# Reading a Nanobody Interface: What Suits an Hpt Domain?

The target is a bacterial Hpt domain-containing protein. Hpt domains are helical modules that pass phosphate groups along signaling relays. The binder is a nanobody, a single antibody domain that usually grips its target with three loops, CDR1, CDR2 and CDR3. All structures and binding outcomes here are computed estimates, and none has been measured.

Target sequence: MSTWTPDDSLVPLDQDHLDVMTDGDREFAAELIEMYRIDTRQRLEILRTALDGMDWERVEREAHTIKGASSNVGTSLVRSVAFELEKLGHSASMDGAGQLLEQLIQEFARAEEALQAWLSRE

Starting nanobody, the first parent sequence: QVQLVESGGGLVRPGGSLRLSCAASGSISGIVGMGWYRQAPGKQRELVARISLMGRIFYADSVKGRFTISRDNAKNAVYLQMNSLKPEDTAVYYCNALDFYREPFGYWGQGTQVTVSS

Backbone model:
């Protein structure tokens, strides 16, 4: 069982970050969010397969990529969990990797809800 | 990394025109938008125009109808045609390229001065 939990101050979506990054260009924001959802969903499936096959290089690479995309859209909890999974891939460690992947999937679902809510405003 | 090379600034009279150019090079496969910001003395940097990977274009209200952004995908370049320039357009103009995976606020050029003065 993993002993790591994310920083209590993190939220599923840093709305201020997303507001600043898109700077009132809501059509670009919607485009970016749709790309993020599609890209991350696909990479989570690749991650599951990689973990099942103990392909640690692929685990590290996919988690790193999810972390980067999450930084750009402001999905701070997804970013935080992805970073932990990236570190486990780097060290080729099985300790808690499956639990971290399930946590990442859960945080992505929360992020998707928050992104949808953000897009639905106004 | 991504390098942005800007050109085309200068001094013009009100009503004049300038064309800014920005070419991106390096690891550009993750770029999802390119455009121009500007910063006048004592003001915050503001988005002027953006063109997305999908071809969607945004203009700030203050420049609509006067500025046109365009893209050359073969050269990985964007251009800002600035017509009917006004003194309030005086600013340093920065090319910006947003990378989907790597840089939270993207890459920035060094800036080019545009001065509109009678």
């Amino acid at each position: 069982m993993s002993t790591w939990t994310p920083d209590d101050s993190l939220v599923p979506l840093d709305q201020d970050h997303l507001d600043v990054m898109t700077d009132g260009d809501r059509e670009f924001a919607a485009e970016l969010i749709e790309m993020y959802r599609i890209d991350t969903r696909q990479r989570l499936e690749i991650l599951r397969t990689a973990l099942d096959g103990m392909d640690w290089e692929r685990v590290e690479r996919e988690a790193h990529t999810i972390k980067g995309a999450s930084s750009n859209v402001g999905t701070s909890l997804v970013r935080s969990v992805a970073f932990e999974l990236e570190k486990l891939g780097h060290s080729a460690s099985m300790d808690g990797a499956g639990q971290l992947l399930e946590q990442l999937i859960q945080e992505f679902a929360r992020a998707e809800e928050a992104l949808q809510a953000w897009l639905s405003r106004e | 990394q991504v390098q942005l090379v800007e050109s085309g600034g200068g001094l013009v009279r009100p009503g004049g025109s300038l064309r800014l150019s920005c070419a991106a090079s390096g690891s550009i496969s993750g770029i999802v938008g390119m455009g121009w910001y500007r910063q006048a003395p004592g003001k915050q940097r503001e988005l002027v125009a953006r063109i997305s990977l999908m071809g969607r274009i945004f203009y700030a209200d203050s420049v609509k109808g006067r500025f046109t952004i365009s893209r050359d995908n073969a050269k990985n370049a964007v251009y800002l045609q600035m017509n009917s320039l006004k003194p309030e357009d005086t600013a340093v103009y920065y090319c910006n390229a947003l990378d989907f995976y790597r840089e939270p606020f993207g890459y920035w050029g060094q800036g080019t001065q545009v001065t509109v003065s009678s």

Residues are numbered sequentially along each chain, not by an antibody scheme.

In the starting model, the nanobody sits across the target's helices and one short loop, Asp23 to Asp25. From CDR2, Arg50 forms a salt bridge with the target's Asp25 and packs on its Phe28, while Arg56 forms a salt bridge with the target's Glu27. From CDR3, Phe100 fills a mostly greasy patch made by the target's Leu32, Met35, Tyr36, Asp39 and Ala69. Its neighbor Tyr101 hydrogen-bonds to the target's Asp39 and Arg43. CDR1 adds Val32, against the target's Met35.

Each variant below is compared with the parent sequence of that moment. Try to guess each outcome before reading the result.

## 1. Asp99 to Gly

What happens when Asp99, in CDR3, loses its charged side chain?

Result: This variant is expected to bind about as strongly as the parent sequence, which stays in place. Asp99 touches the target's Asn72 through a backbone hydrogen bond, and Gly99 keeps it. The side chain therefore seems to matter little here.

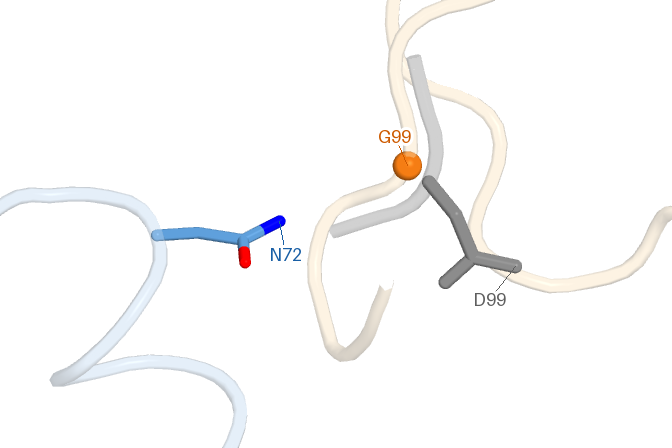
Asp99 to Gly beside the target's Asn72, with the old side chain gray, the new one orange and target residues blue. Dashes in these pictures mark polar contacts in a single prediction; only those that persist from model to model count as bonds in the text.

## 2. Arg50 to Met

Can Met, long but uncharged, stand in for Arg50 in CDR2?

Result: No; it is expected to be a much weaker binder, and the parent sequence is kept. Arg50 pairs with the target's Asp25 and lies on its Phe28, whereas the Met50 variant gives no reliable placement on the target. Met has no positive charge to offer Asp25, a likely reason for the drop.

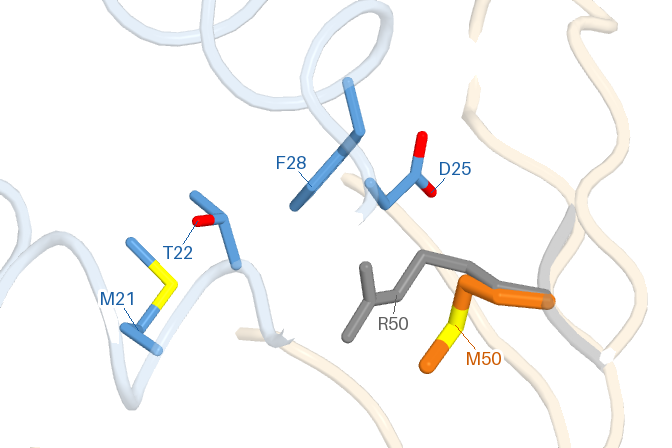
Arg50 to Met, laid onto the earlier design's pose, near the target's Met21, Thr22, Asp25 and Phe28.

## 3. Arg50 to Thr

How does a short, polar Thr fare at the same CDR2 position?

Result: A much weaker binder is expected, so Arg50 remains. Thr50 holds no lasting contact with the target, and the backbone hydrogen bond from the nanobody's Met54 to the target's Glu31 disappears too. Thr is probably too small, and lacks the charge, to replace Arg.

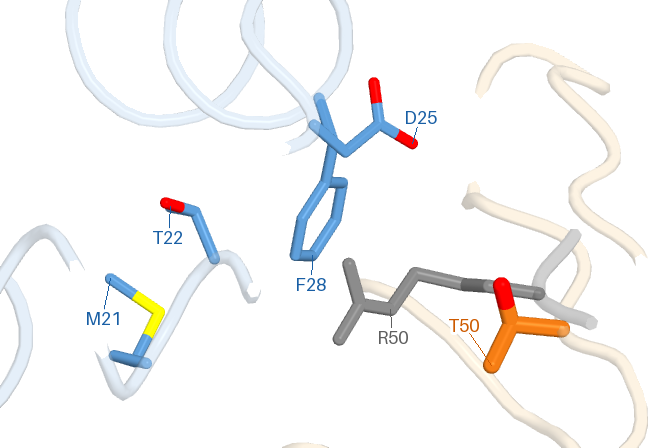
Arg50 to Thr, with the target's Met21, Thr22, Asp25 and Phe28.

## 4. Phe100 to Ser

What if Phe100, in CDR3, becomes the small, polar Ser?

Result: The variant is expected to be much weaker than the parent sequence, which carries on unchanged. Phe100 packs on five target residues, Leu32, Met35, Tyr36, Asp39 and Ala69, and its backbone hydrogen-bonds to Asn72. With Ser100 the model finds no dependable pose. Ser plausibly offers too little greasy surface for this patch.

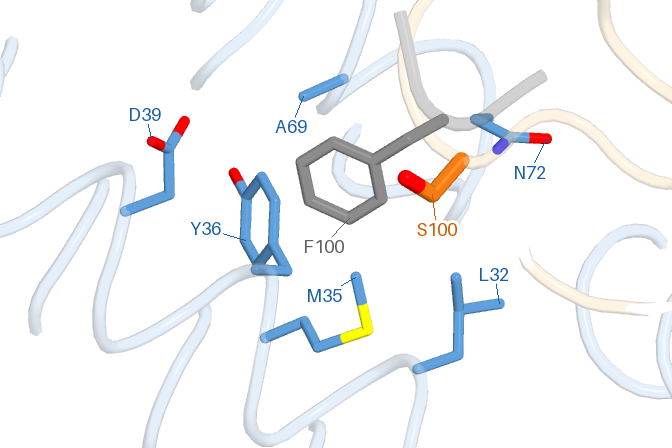
Phe100 to Ser, with the target's Leu32, Met35, Tyr36, Asp39, Ala69 and Asn72.

## 5. Arg50 to Ser

Does Ser, smaller still than Thr, work at position 50?

Result: Binding is again expected to be much weaker, and the swap is dropped. Ser50 makes no stable contact with the target. The nanobody's Arg56 now forms a salt bridge with the target's Asp25, but Leu47 loses its packing on Asp23. A charge arriving from position 56 apparently does not make up for losing Arg50.

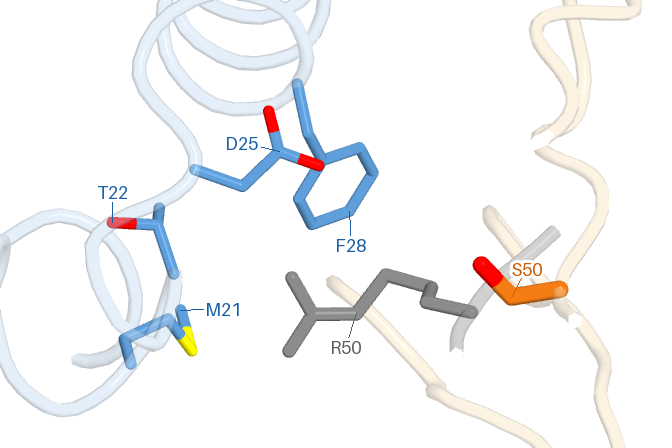
Arg50 to Ser, with the target's Met21, Thr22, Asp25 and Phe28.

## 6. Arg50 to Pro, Leu98 to Phe, Phe100 to Val

How does the nanobody respond to one CDR2 swap and two CDR3 swaps made together?

Result: Together they are expected to give a much weaker binder, so none is kept. In the parent sequence, Arg50 and Leu98 both pack on the target's Phe28, while Phe100 fills the greasy patch. The variant has no trustworthy pose. Losing the charge at 50 may be enough to explain this, but the shares of the other two swaps cannot be separated.

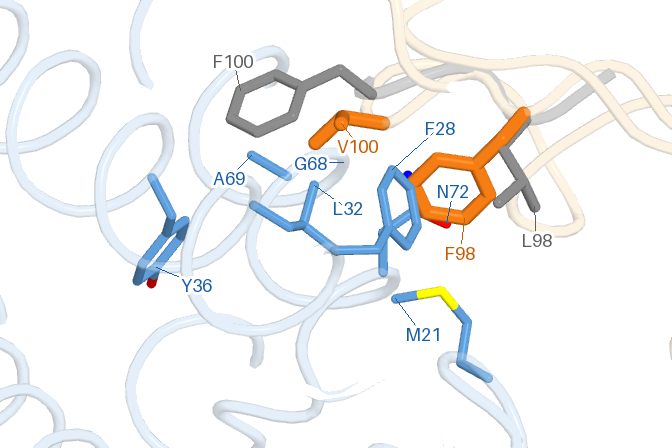
Leu98 to Phe and Phe100 to Val, laid onto the earlier design's pose, near the target's Met21, Phe28, Leu32, Tyr36, Gly68, Ala69 and Asn72.

## 7. Arg56 to Ala, Tyr101 to Glu, Pro104 to Thr

What follows from removing a charge in CDR2 while changing two CDR3 residues, one of them to an acid?

Result: The variant is expected to bind much more weakly, and the parent sequence stands. Arg56 had its salt bridge with the target's Glu27, Tyr101 its hydrogen bonds to Asp39 and Arg43, and Pro104 only slight contact. No convincing pose remains. Glu101 may be repelled by the target's Asp39, though the swaps were not tested apart.

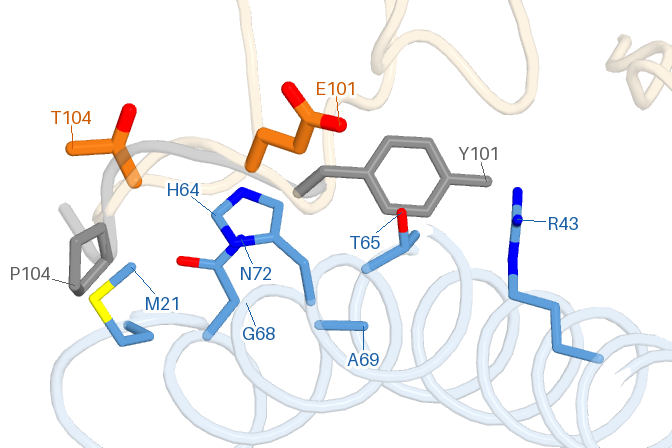
Tyr101 to Glu and Pro104 to Thr, with the target's Met21, Arg43, His64, Thr65, Gly68, Ala69 and Asn72.

## 8. Arg50 to Trp

Could a large aromatic side chain serve at position 50, close to the target's Phe28?

Result: It is expected to be a much weaker binder, and Arg50 stays. Arg50's salt bridge with the target's Asp25 has no equivalent in Trp, and the model gives no clear placement. Size and aromaticity do not seem to replace positive charge.

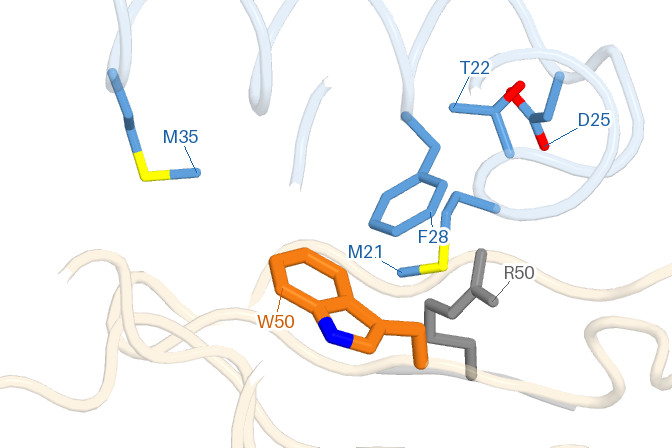
Arg50 to Trp, with the target's Met21, Thr22, Asp25, Phe28 and Met35.

## 9. Arg56 to Ser, Leu98 to Asn, Pro104 to Gly

Do a smaller CDR2 residue, a polar residue at 98 and a flexible Gly at 104 help or hurt as a set?

Result: This variant is expected to be a stronger binder, and all three swaps pass into the new parent sequence. Ser56 trades a salt bridge with the target's Glu27 for a hydrogen bond to Glu31. Asn98 still packs on Phe28 and adds a hydrogen bond to Asn72, as a polar side chain can. Arg50 also gains a hydrogen bond to the backbone of Met21. Which swap matters most is unknown.

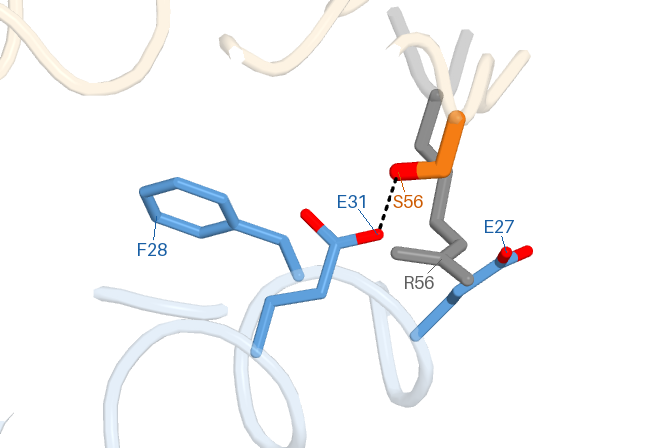
Arg56 to Ser, with the target's Glu27, Phe28 and Glu31.

## 10. Gly30 to Ser

What does a small polar side chain do at position 30, in CDR1?

Result: The variant is expected to be a stronger binder, and Ser30 joins the parent sequence. Neither Gly30 nor Ser30 holds a steady contact with the target, so the contacts leave this gain unexplained.

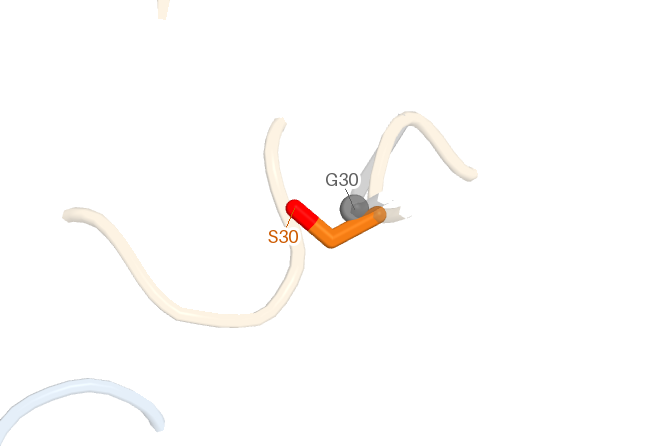
Gly30 to Ser; no target residue is close enough to be drawn.

## 11. Arg50 to Trp, Asp99 to Pro, Phe105 to Glu

How does the updated parent sequence take Trp at 50 alongside two CDR3 swaps?

Result: Much weaker binding is expected, and all three are discarded. Arg50 now bonds to the target's Met21 backbone as well as Asp25, and Phe105 packs on His17, Val20 and Met21. The variant shows no credible pose. Loss of the charge at 50 is a likely contributor, since Trp50 alone fares just as badly in the earlier parent; the other two swaps remain unresolved.

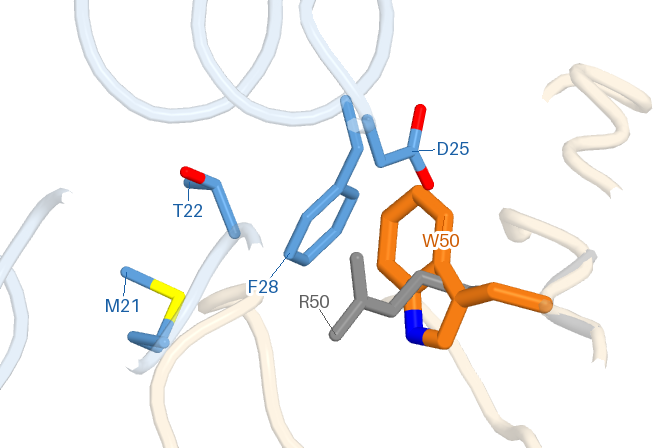
Arg50 to Trp, laid onto the earlier design's pose, near the target's Met21, Thr22, Asp25 and Phe28.

## 12. Gly33 to Ala, Glu103 to Asp, Phe105 to Leu

What is the joint effect of a slightly larger CDR1 residue, a shorter acid and a smaller greasy residue in CDR3?

Result: A stronger binder is expected, and the three swaps are carried forward. Ala33 packs on the target's Phe28, which Gly33 only grazes. Asp103 makes lighter contact than Glu103, and Leu105 gives up Phe105's packing. Meanwhile Arg50 adds a hydrogen bond to the backbone of Thr22. The extra contacts at 33 and 50 may outweigh those lost, but the swaps are not separated.

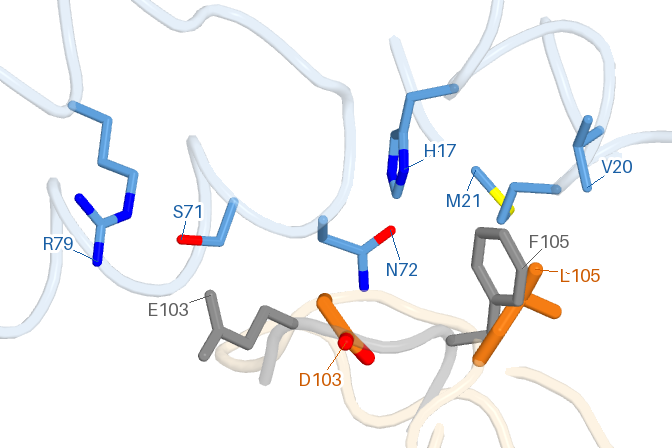
Glu103 to Asp and Phe105 to Leu, with the target's His17, Val20, Met21, Ser71, Asn72 and Arg79.

## 13. Leu105 to Phe

If Phe returns at position 105 on its own, does binding change?

Result: It is expected to be about as strong a binder as the parent sequence, which keeps Leu105. Phe105 regains packing on the target's Val20 and Met21, while Arg50 loses its packing on Asp25. These changes may roughly cancel.

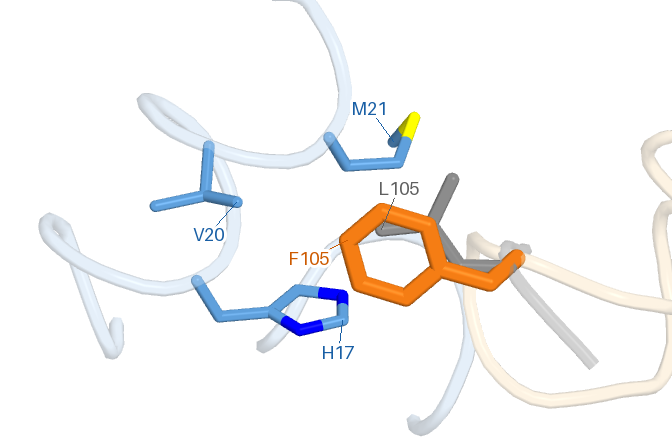
Leu105 to Phe, with the target's His17, Val20 and Met21.

## 14. Asn98 to Gly, Arg102 to Glu, Gly104 to Pro

What do three CDR3 swaps do together, including a reversal of charge at 102?

Result: The outcome is expected to be a much weaker binder, and the parent sequence holds. Gly98 loses Asn98's contacts with the target's Phe28 and Asn72, and Glu102 loses Arg102's backbone hydrogen bond to Asn72. Pro104 gains packing on His17 and Asn72, evidently not enough to compensate. The blame cannot be divided.

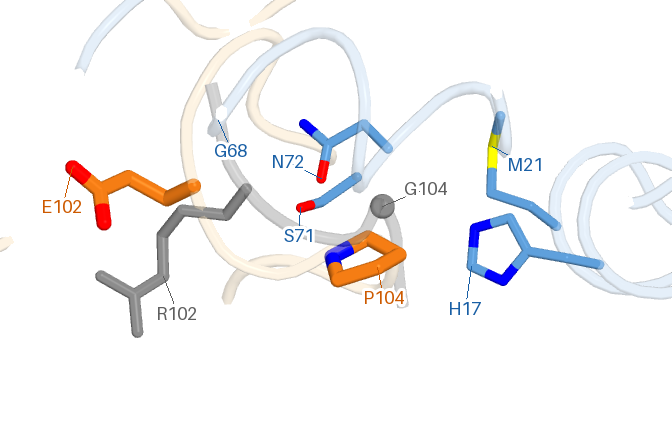
Arg102 to Glu and Gly104 to Pro, with the target's His17, Met21, Gly68, Ser71 and Asn72.

## 15. Asn98 to Leu, Asp103 to Glu, Leu105 to Phe

What changes when three CDR3 positions return to their starting residues?

Result: The variant is expected to be a weaker binder, so the swaps are rejected. Leu98 packs on the target's Met21 and Phe28 but cannot keep Asn98's side-chain hydrogen bond to Asn72. Glu103 gains a salt bridge with Arg79, yet binding still falls. Phe105 alone makes little difference, so suspicion rests on 98, 103 or the combination.

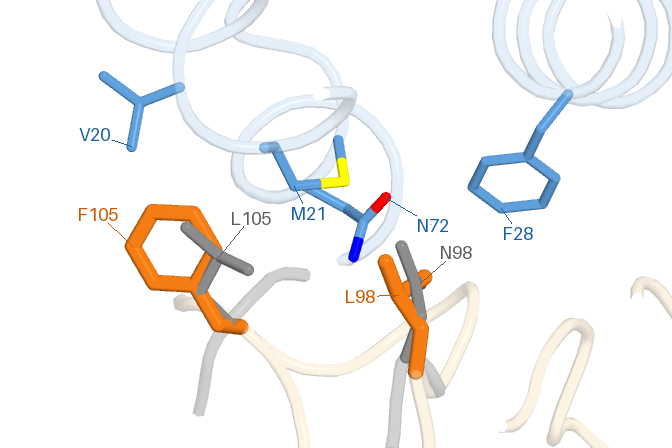
Asn98 to Leu and Leu105 to Phe, with the target's Val20, Met21, Phe28 and Asn72.

## 16. Tyr101 to Ser

How much depends on the aromatic ring of Tyr101, in CDR3?

Result: A weaker binder is expected, and Tyr101 is retained. Tyr101 hydrogen-bonds to the target's Asp39 and Arg43 and packs on Asp39, Thr65 and Ala69; Ser101 only brushes Gly68 and Ala69. Phe100's backbone hydrogen bond to Asn72 goes as well. Ser is probably too small to span the same contacts.

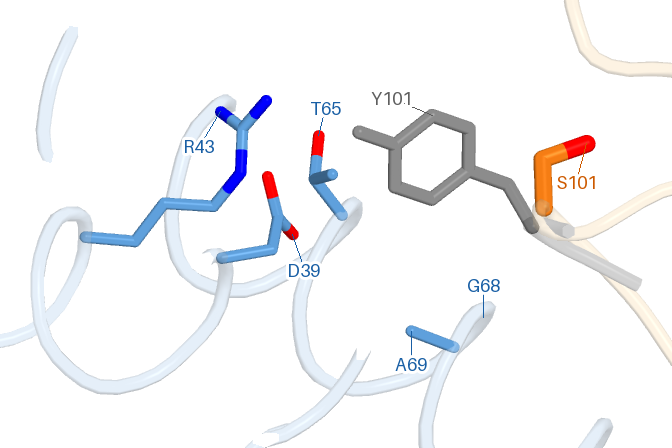
Tyr101 to Ser, with the target's Asp39, Arg43, Thr65, Gly68 and Ala69.

## The final design

The overall best is the parent sequence left standing after the last variant. It carries Ser30, Ala33, Ser56, Asn98, Asp103, Gly104 and Leu105, and is expected to be a much stronger binder than the starting nanobody.

Final sequence: QVQLVESGGGLVRPGGSLRLSCAASGSISSIVAMGWYRQAPGKQRELVARISLMGSIFYADSVKGRFTISRDNAKNAVYLQMNSLKPEDTAVYYCNANDFYRDGLGYWGQGTQVTVSS

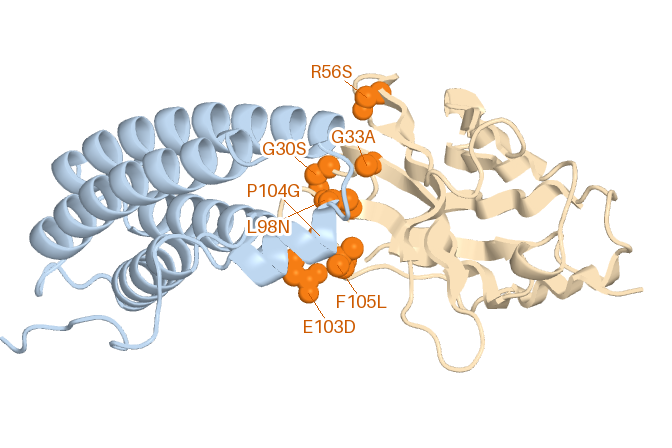
The whole final complex, with the target pale blue, the nanobody pale orange and the side chains that differ from the start shown as orange spheres.

## What this target wants from a binder

The predictions favor Arg at position 50 above all. It faces the target's acidic Asp25, and every replacement tried, whether small, greasy or aromatic, is expected to weaken binding greatly. They also favor a large aromatic at 100 to fill the greasy patch around Leu32, Met35 and Tyr36, and Tyr at 101 to both pack and hydrogen-bond near Asp39 and Arg43. Ser is a poor substitute at either position.

At 98, a polar Asn that reaches Asn72 while resting on Phe28 looks preferable to Leu or Gly, though it was only ever tested alongside other swaps. The same doubt covers Ala33 and Ser56. Ser30 is favored on its own, without a contact to explain it. Position 99 tolerates Gly, and position 105 accepts Leu or Phe about equally.

What the predictions advise against is removing the positive charge at 50 or shrinking the aromatics at 100 and 101. Acids at 101, 102 and 105 appear only in groups that fare badly, so they call for caution rather than a firm rule.